A proline in a surface loop of dihydroneopterin aldolase from Sphingomonadales formed the landmark of this site. Its nonpolar ring lay among acidic side chains, and the second and fourth helices of a 93-residue minibinder rested against it. All structures and effects on binding described here were computed, and none was tested experimentally.

Target sequence: MTVIPLTDGRQPALAPRTHEVFLEELELLADIGFHDFEVGTPQRLLATVHVRIDLAHWPEADTREASWNYDFIRGGIQGLLKGRRFNLQETLAQEIFDMVASRPGVAGLTITLRKPDVYPDARSVGVTLSSD

Starting binder sequence: GEEELERAKREAERNLEKIRELLREKNVEERLVERIVEVLGNKARVAFIVGPESGLVEKQLKILKKLIKFLEEVKGKSLSDKEYEEVYEITPQ

Co-folded model of the target and the binder:
């Protein structure tokens, strides 16, 4: 790919080459874990979703219709948990990944789930699932 | 009811303060004291959100009392490694 200098011999100005939308540390009450004491006892689970958007989907106008709409992520995650339990964070992370990845314009995706209330001497324990 | 839930919240708050005091008396490092109390408080908060009909509020109050009893029975001025392990096992349940 050839980059054409913009004007009069100066170096080209920086241009965005990637863009990302994100939802950070969404607090969920999840019945998750395989230990006997975890089953049937919901715990805090923090979900972080970073979505790299294909540049072709960046809004060309300041309108609702032009945006890549992230609003489904929060409700979608909550819907995946409704009336269900999971043994593994990895399983939930995969379902979140599949839900978000199915949307047009997704060029990269990283899902992180954290249990913040497991070890008092650690900030959290969790998993990350990424297309990178 | 709501009155029973409020009494349980006050009981949890008192027990959390007692745990903080006992951990400090056993020379637990202050950041760890606050983290233990935070985890226990988060567990209680989740139980309150789920509601008293679930049995989870009673469970969490029992966990707090269990930890208080354990800490009161510690003989030394500081927690041994095994006693720390017990605290870490009780706290997230």
């Amino acid at each position: 790919m050839t980059v054409i200098p913009l004007t009069d011999g100066r170096q080209p100005a920086l241009a965005p080459r990637t863009h990302e939308v994100f939802l950070e540390e969404l607090e969920l009450l999840a019945d998750i874990g395989f230990h006997d004491f975890e089953v049937g006892t919901p715990q805090r689970l923090l979900a972080t979703v970073h979505v790299r958007i294909d540049l072709a989907h960046w809004p060309e106008a300041d309108t609702r219709e032009a945006s890549w709409n992230y609003d489904f992520i929060r409700g979608g995650i909550q819907g995946l948990l409704k009336g269900r339990r999971f043994n593994l964070q990895e399983t939930l992370a995969q379902e979140i990944f599949d839900m978000v990845a199915s949307r047009p314009g997704v060029a990269g995706l990283t899902i992180t789930l954290r249990k913040p209330d497991v070890y008092p001497d650690a900030r959290s324990v969790g998993v990350t699932l990424s297309s990178d | 009811g709501e009155e029973e839930l409020e009494r349980a919240k006050r009981e949890a708050e008192r027990n959390l303060e007692k745990i903080r005091e006992l951990l400090r008396e056993k020379n637990v490092e202050e950041r760890l004291v606050e983290r233990i109390v935070e985890v226990l408080g988060n567990k209680a908060r989740v139980a309150f959100i789920v509601g008293p009909e679930s049995g989870l509020v009673e469970k969490q109050l029992k966990i707090l009392k269990k930890l208080i009893k354990f800490l009161e029975e510690v003989k030394g001025k500081s927690l041994s490694d095994k006693e720390y392990e017990e605290v870490y096992e009780i706290t997230p349940q």

That proline, the target's Pro120, belonged to a loop running from Pro116 to Arg123. The site also took in the target's Phe37, a second loop bearing Thr41 and Pro42, and the strand residues Glu27, Leu29 and Arg44.

## Lys59His

Lys59, in the binder's third helix, hydrogen-bonded to the target's Thr41. In the computational screen, Lys59His was predicted to leave binding about the same. The shorter histidine made no lasting contact, suggesting that this hydrogen bond contributed little. The starting design was kept.

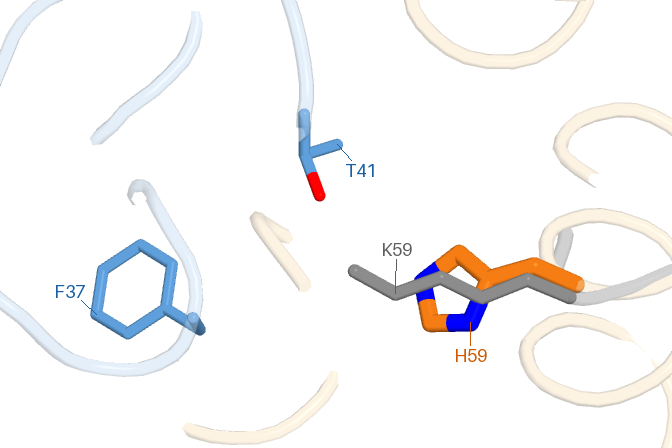
Lys59His beside the target's Phe37 and Thr41, with the old side chain gray, the new one orange and target residues blue. The close-ups each come from a single predicted structure, whose polar contacts are dashed; only those that persist from model to model count as bonds in the text.

## Leu32Lys and Ile49Tyr

In the binder's second helix, Leu32 lay against the target's Pro120 and Asp121, and Ile49 against its Leu29. Predicted binding deteriorated after Leu32Lys and Ile49Tyr. Tyrosine still reached Leu29, but lysine settled on no partner despite the nearby aspartate. Lost nonpolar packing was a plausible cause, although the mutations were not tested separately.

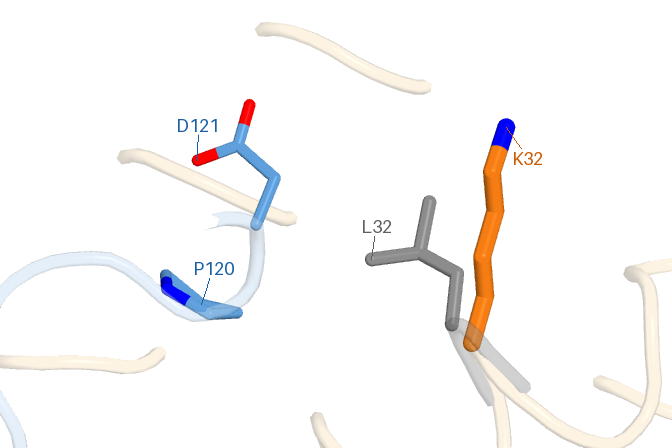
Leu32Lys beside the target's Pro120 and Asp121.

## Leu56Val and Tyr88Phe

Leu56Val shortened a third-helix side chain touching the target's Thr41, while Tyr88Phe removed the hydroxyl from a fourth-helix ring touching its Pro120 and Asp121. Tighter binding was computed for the pair, and this mutant became the best design so far.

Phenylalanine kept the ring's contacts, valine only grazed the target's Gly40 and Thr41, and the binder's Lys59 gained a hydrogen bond to the target backbone at Phe37. Either a less polar ring against the proline or a small resettling of the third helix could have accounted for the gain.

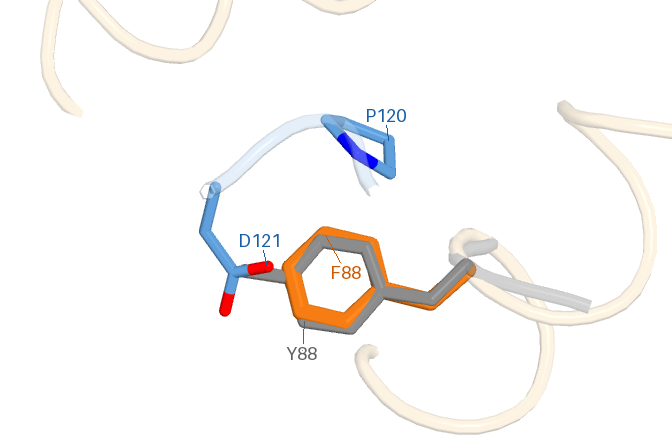
Tyr88Phe beside the target's Pro120 and Asp121.

## Leu32Met and Gln60Tyr

Leu32Met replaced the leucine on the target's Pro120 and Asp121, and Gln60Tyr replaced a third-helix glutamine that brushed its Thr41. Predicted affinity for this mutant went down sharply. Methionine kept the leucine's partners, while tyrosine found no stable contact. The binder's Phe88 lost touch with Asp121, although its Arg35 gained a hydrogen bond to the Pro120 backbone. These modest shifts did not explain so large a loss.

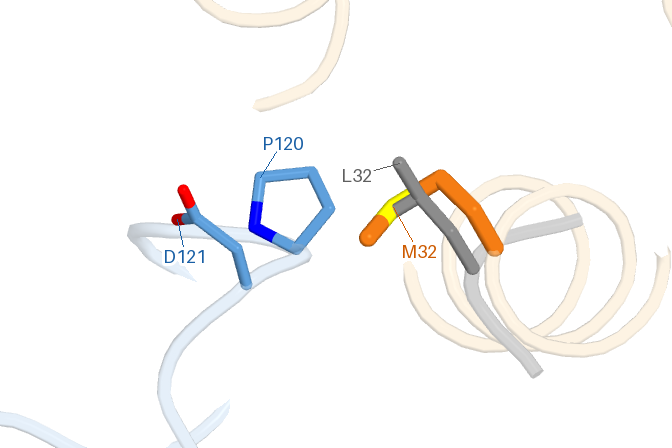
Leu32Met beside the target's Pro120 and Asp121.

## Asn42Lys

Asn42, in the binder's second helix, sat against the target's Arg44 and Asp117 and hydrogen-bonded to the latter. Introduced into the binder, Asn42Lys severely compromised the expected affinity. The mutant could not be placed reliably on the target, so its contacts were unknown. Lysine might have paired with the aspartate, but it was probably too long for the space and brought positive charge close to the arginine.

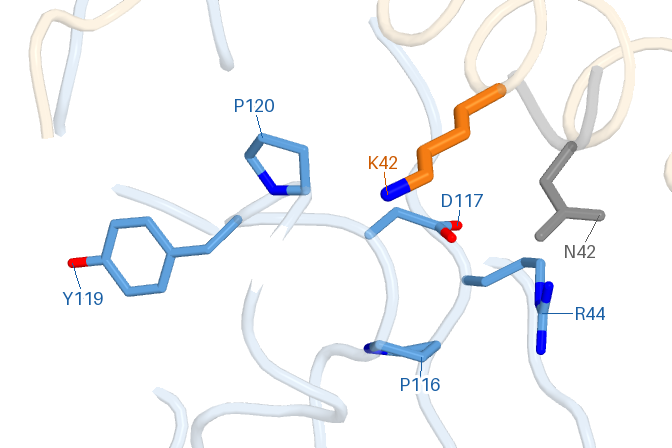
Asn42Lys with the target's Arg44, Asp117 and neighboring loop residues.

## Val39Phe and Arg45Phe

Val39Phe and Arg45Phe put aromatic rings on the second helix. The valine had touched the target's Asp117, and the arginine had formed a salt bridge with the target's Glu27 while lying near the like charge of its Arg44. The pair was notable for greatly impairing predicted binding. No dependable bound arrangement emerged. Crowding at the loop, loss of the salt bridge, or both may have outweighed any relief of charge repulsion.

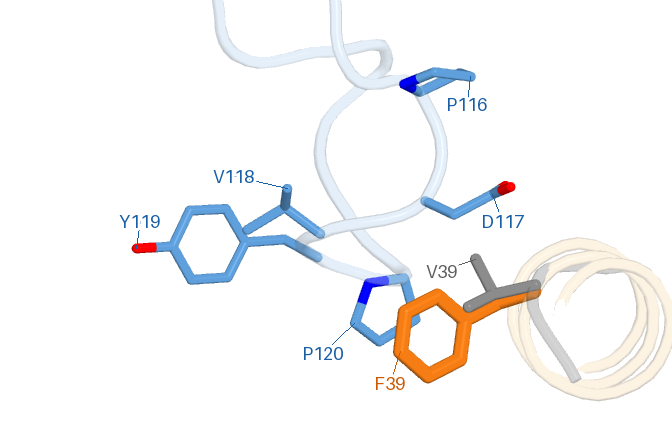
Val39Phe beside the target loop from Pro116 to Pro120.

## Asn42Ser and Lys43Tyr

Asn42Ser shortened the binder residue bonded to the target's Asp117, and Lys43Tyr replaced its neighbor, which leaned on the same aspartate. In the screen, these mutations were predicted to weaken binding greatly, and the binder's position became uncertain. Serine may have been too short to keep the hydrogen bond, while tyrosine added bulk and removed a positive charge beside an acid.

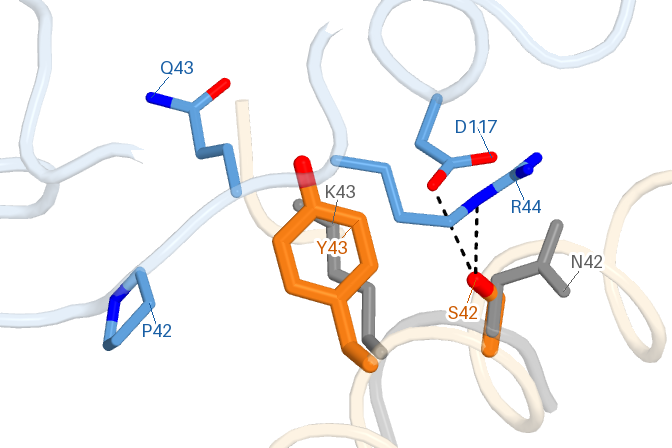
Asn42Ser and Lys43Tyr with the target's Pro42, Gln43, Arg44 and Asp117.

## Lys59Gln

In the best design so far, Lys59 hydrogen-bonded to both the target's Thr41 and its Phe37 backbone. Modeled binding deteriorated after Lys59Gln. The shorter, neutral glutamine made neither bond and scarcely reached Thr41. Histidine had been tolerated here before the bond to Phe37 appeared, so the lysine may have become more valuable once it reached that backbone.

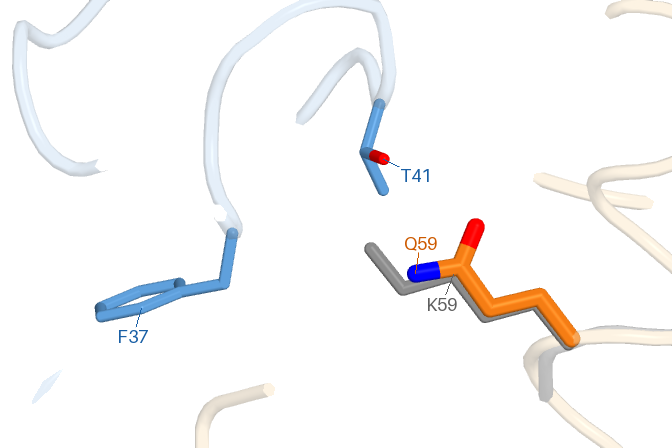
Lys59Gln beside the target's Phe37 and Thr41.

## Pro92Arg

Pro92, at the end of the binder's fourth helix, rested on the target's Val118. For Pro92Arg, the computed result was tighter binding, and the mutation was carried forward. Arginine kept that contact, extended to the target's Phe37 and Tyr119, and hydrogen-bonded to the tyrosine. Its long chain and flat guanidinium group probably suited this aromatic patch, offering both packing surface and hydrogen-bond donors.

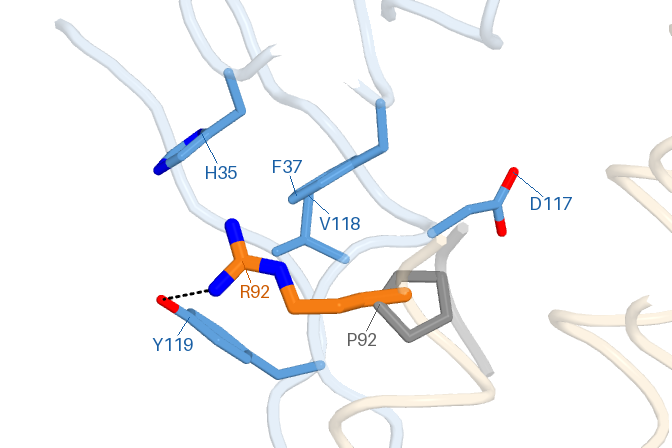
Pro92Arg with the target's His35, Phe37, Asp117, Val118 and Tyr119.

## Arg92Lys

Arg92Lys preserved the charge of the binder residue spanning the target's Phe37, Val118 and Tyr119. Predicted affinity for the mutant went down. Lysine still lay against Phe37 and Val118 but lost both packing and hydrogen bonding with Tyr119, and the binder's Gln93 came away from Phe37. Positive charge alone apparently could not replace the reach and shape of arginine.

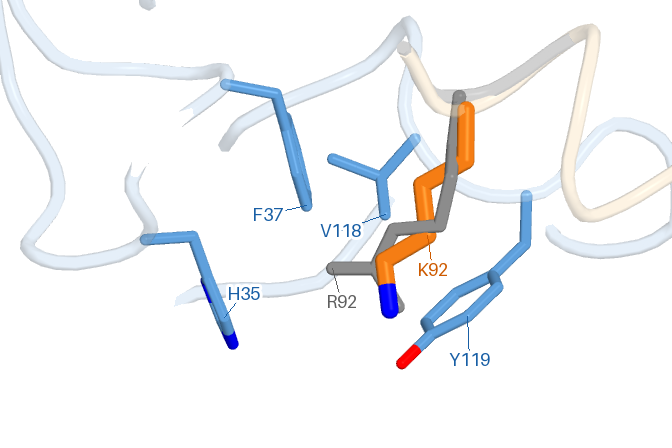
Arg92Lys with the target's His35, Phe37, Val118 and Tyr119.

## Leu32Glu and Arg92Ala

Leu32Glu changed the leucine beside the target's Pro120 and Asp121, and Arg92Ala changed the arginine on its aromatic patch. Introduced together, they left the expected affinity badly compromised. Glutamate held no persistent contact, and alanine merely skimmed the target's Phe37 and Val118. Repulsion from Asp121 probably compounded the packing lost at both positions.

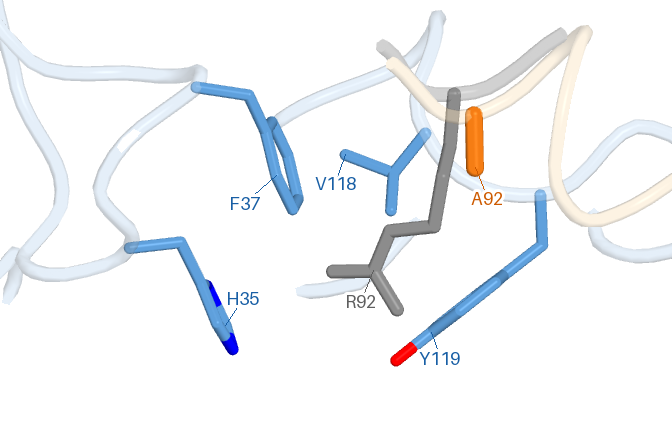
Arg92Ala with the target's His35, Phe37, Val118 and Tyr119.

## Arg92Lys and Gln93Asp

Arg92Lys again replaced the arginine bonded to the target's Tyr119, now alongside Gln93Asp at the binder's last residue, which lay on the target's Phe37. This combination merited attention because it was predicted to impair binding severely.

Lysine touched the same residues as arginine but lacked the hydrogen bond, and aspartate hardly met Phe37. The loss exceeded that for Arg92Lys alone, implicating the aspartate in this setting, perhaps because a short, strongly hydrated carboxylate was a poor partner for a phenyl ring.

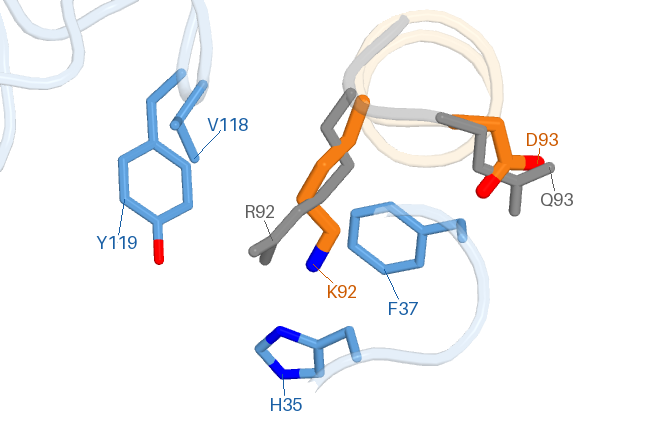
Arg92Lys and Gln93Asp with the target's His35, Phe37, Val118 and Tyr119.

## Phe88Asn and Arg92Val

The binder's Phe88 covered the target's Pro120 and Asp121, and its Arg92 lay across the aromatic patch. In the screen, Phe88Asn with Arg92Val was predicted to weaken binding. Asparagine made only glancing contact with the loop, while valine touched the target's Phe37 and Tyr119 without a hydrogen bond. Both smaller side chains gave up interactions, so either could have contributed.

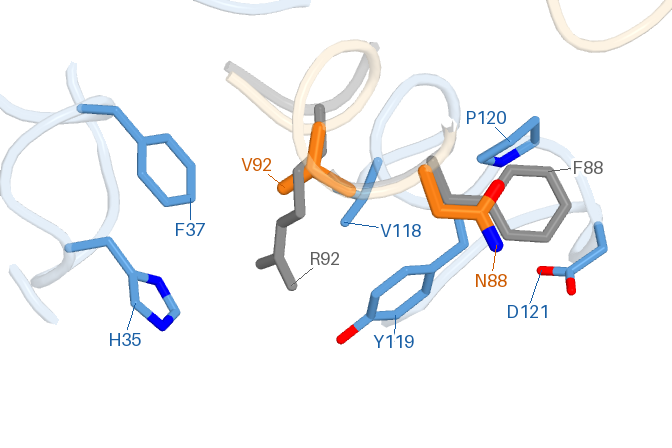
Phe88Asn and Arg92Val with the target's Phe37, Val118, Tyr119, Pro120 and Asp121.

## Val39Phe and Asn42Lys

Val39Phe and Asn42Lys altered binder residues one helical turn apart, both touching the target's Asp117. Predicted binding deteriorated steeply after these mutations, and no trustworthy complex was obtained. Asn42Lys had done as much alone, so the result said little about phenylalanine except that it offered no rescue.

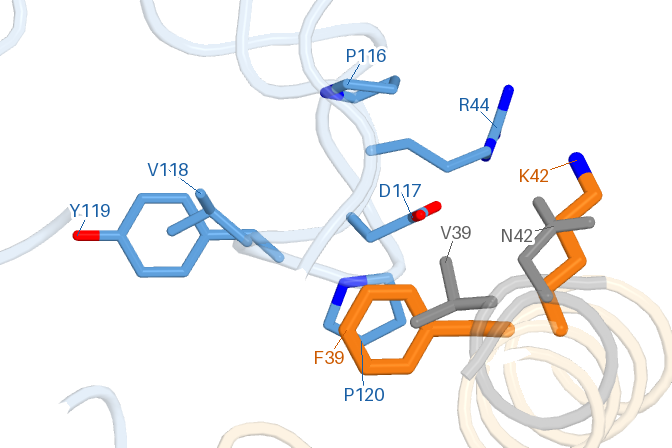
Val39Phe and Asn42Lys with the target's Arg44 and its loop from Pro116 to Pro120.

## Arg35His and Lys59Met

Arg35, in the binder's second helix, lay on the target's Pro120 and hydrogen-bonded to its backbone at Pro116, Ala122 and Arg123. The binder's Lys59 still bonded to the target's Phe37 and Thr41. Much weaker binding was computed for Arg35His with Lys59Met. The bound geometry was too uncertain to read, but histidine probably could not span the loop as arginine had, and methionine had no side-chain donor to replace lysine's.

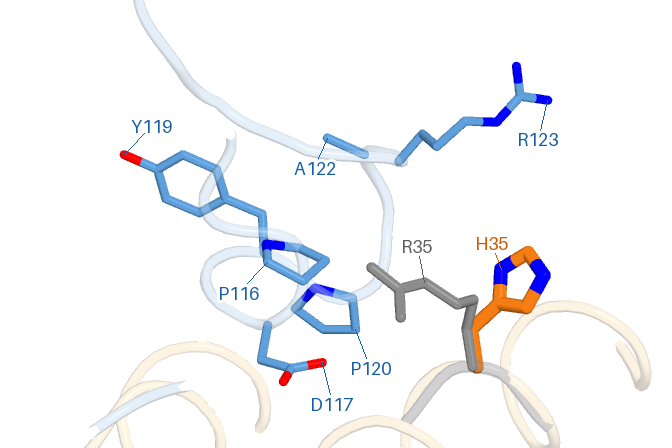
Arg35His with target loop residues including Pro116, Pro120, Ala122 and Arg123.

## Val39Ile and Gln93Met

Val39Ile added a carbon to the binder side chain on the target's Asp117, and Gln93Met replaced the glutamine on its Phe37. Predicted affinity went up, making this mutant the best design so far.

Isoleucine reached the target's Pro120 as well as Asp117, whereas methionine only brushed Phe37. The binder's Leu32 and Lys43 lost their contacts with the target's Asp121 and Asp117, respectively. Better filling of the space beside the proline seemed the likeliest benefit, though neither mutation was tested alone.

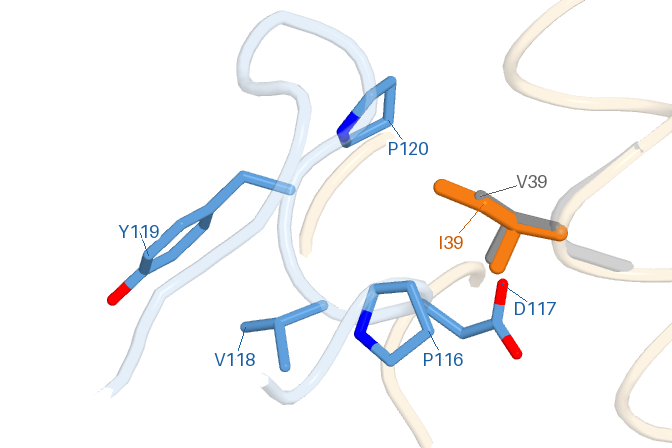
Val39Ile beside the target loop from Pro116 to Pro120.

## Arg35Tyr

Arg35Tyr replaced the binder arginine that rested on the target's Pro120 and bonded to the surrounding backbone. Introduced alone, it gave a greatly reduced computed affinity. Tyrosine still met the proline but made none of the backbone hydrogen bonds, and the binder's Thr91 lost its contact with Pro120. Packing on the ring thus appeared insufficient without the polar network around it.

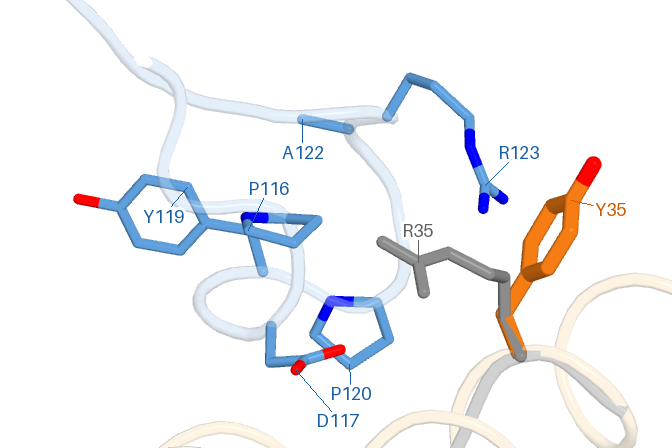
Arg35Tyr with target loop residues including Pro116, Pro120, Ala122 and Arg123.

## The final design and the preferences of the site

The best design overall carried Val39Ile, Leu56Val, Tyr88Phe, Pro92Arg and Gln93Met. It was predicted to bind far better than the starting design, and its interface was modeled with confidence.

Final binder sequence: GEEELERAKREAERNLEKIRELLREKNVEERLVERIVEILGNKARVAFIVGPESGVVEKQLKILKKLIKFLEEVKGKSLSDKEYEEVFEITRM

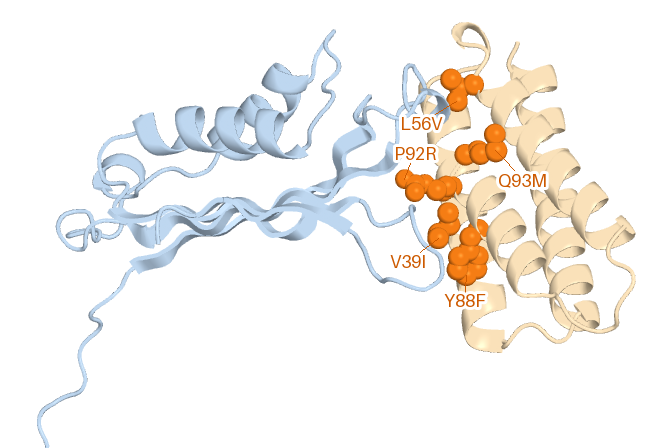
The final complex, with the target pale blue, the binder pale orange and side chains that differ from the start shown as orange spheres.

The predictions favored a binder that surrounded the target's Pro120 with nonpolar surface and hydrogen-bonded to the loop around it. The binder's Leu32, Ile36, Ile39, Phe88 and Thr91 supplied the packing. The polar positions preferred arginine at 35 for the loop backbone, a compact asparagine at 42 for the target's Asp117, and arginine at 92 for its Tyr119 and the adjoining aromatic patch.

Away from that loop, lysine was favored at binder position 59 once it reached both the target's Thr41 and its Phe37 backbone. The binder's Arg45 paired with the target's Glu27, and the binder's Val46, Ile49 and Val50 covered the target's Leu29 and Pro42, although the value of these contacts was never isolated.

The predictions argued against tyrosine at binder position 35, lysine at 42 or 92, glutamine at 59 and, at least beside Lys92, aspartate at 93. On the weaker evidence of paired mutations, they also discouraged charge at 32, aromatic bulk at 39 and small side chains at 88 or 92. Overall, they favored extending the packing around the proline loop while keeping its hydrogen bonds to the binder intact.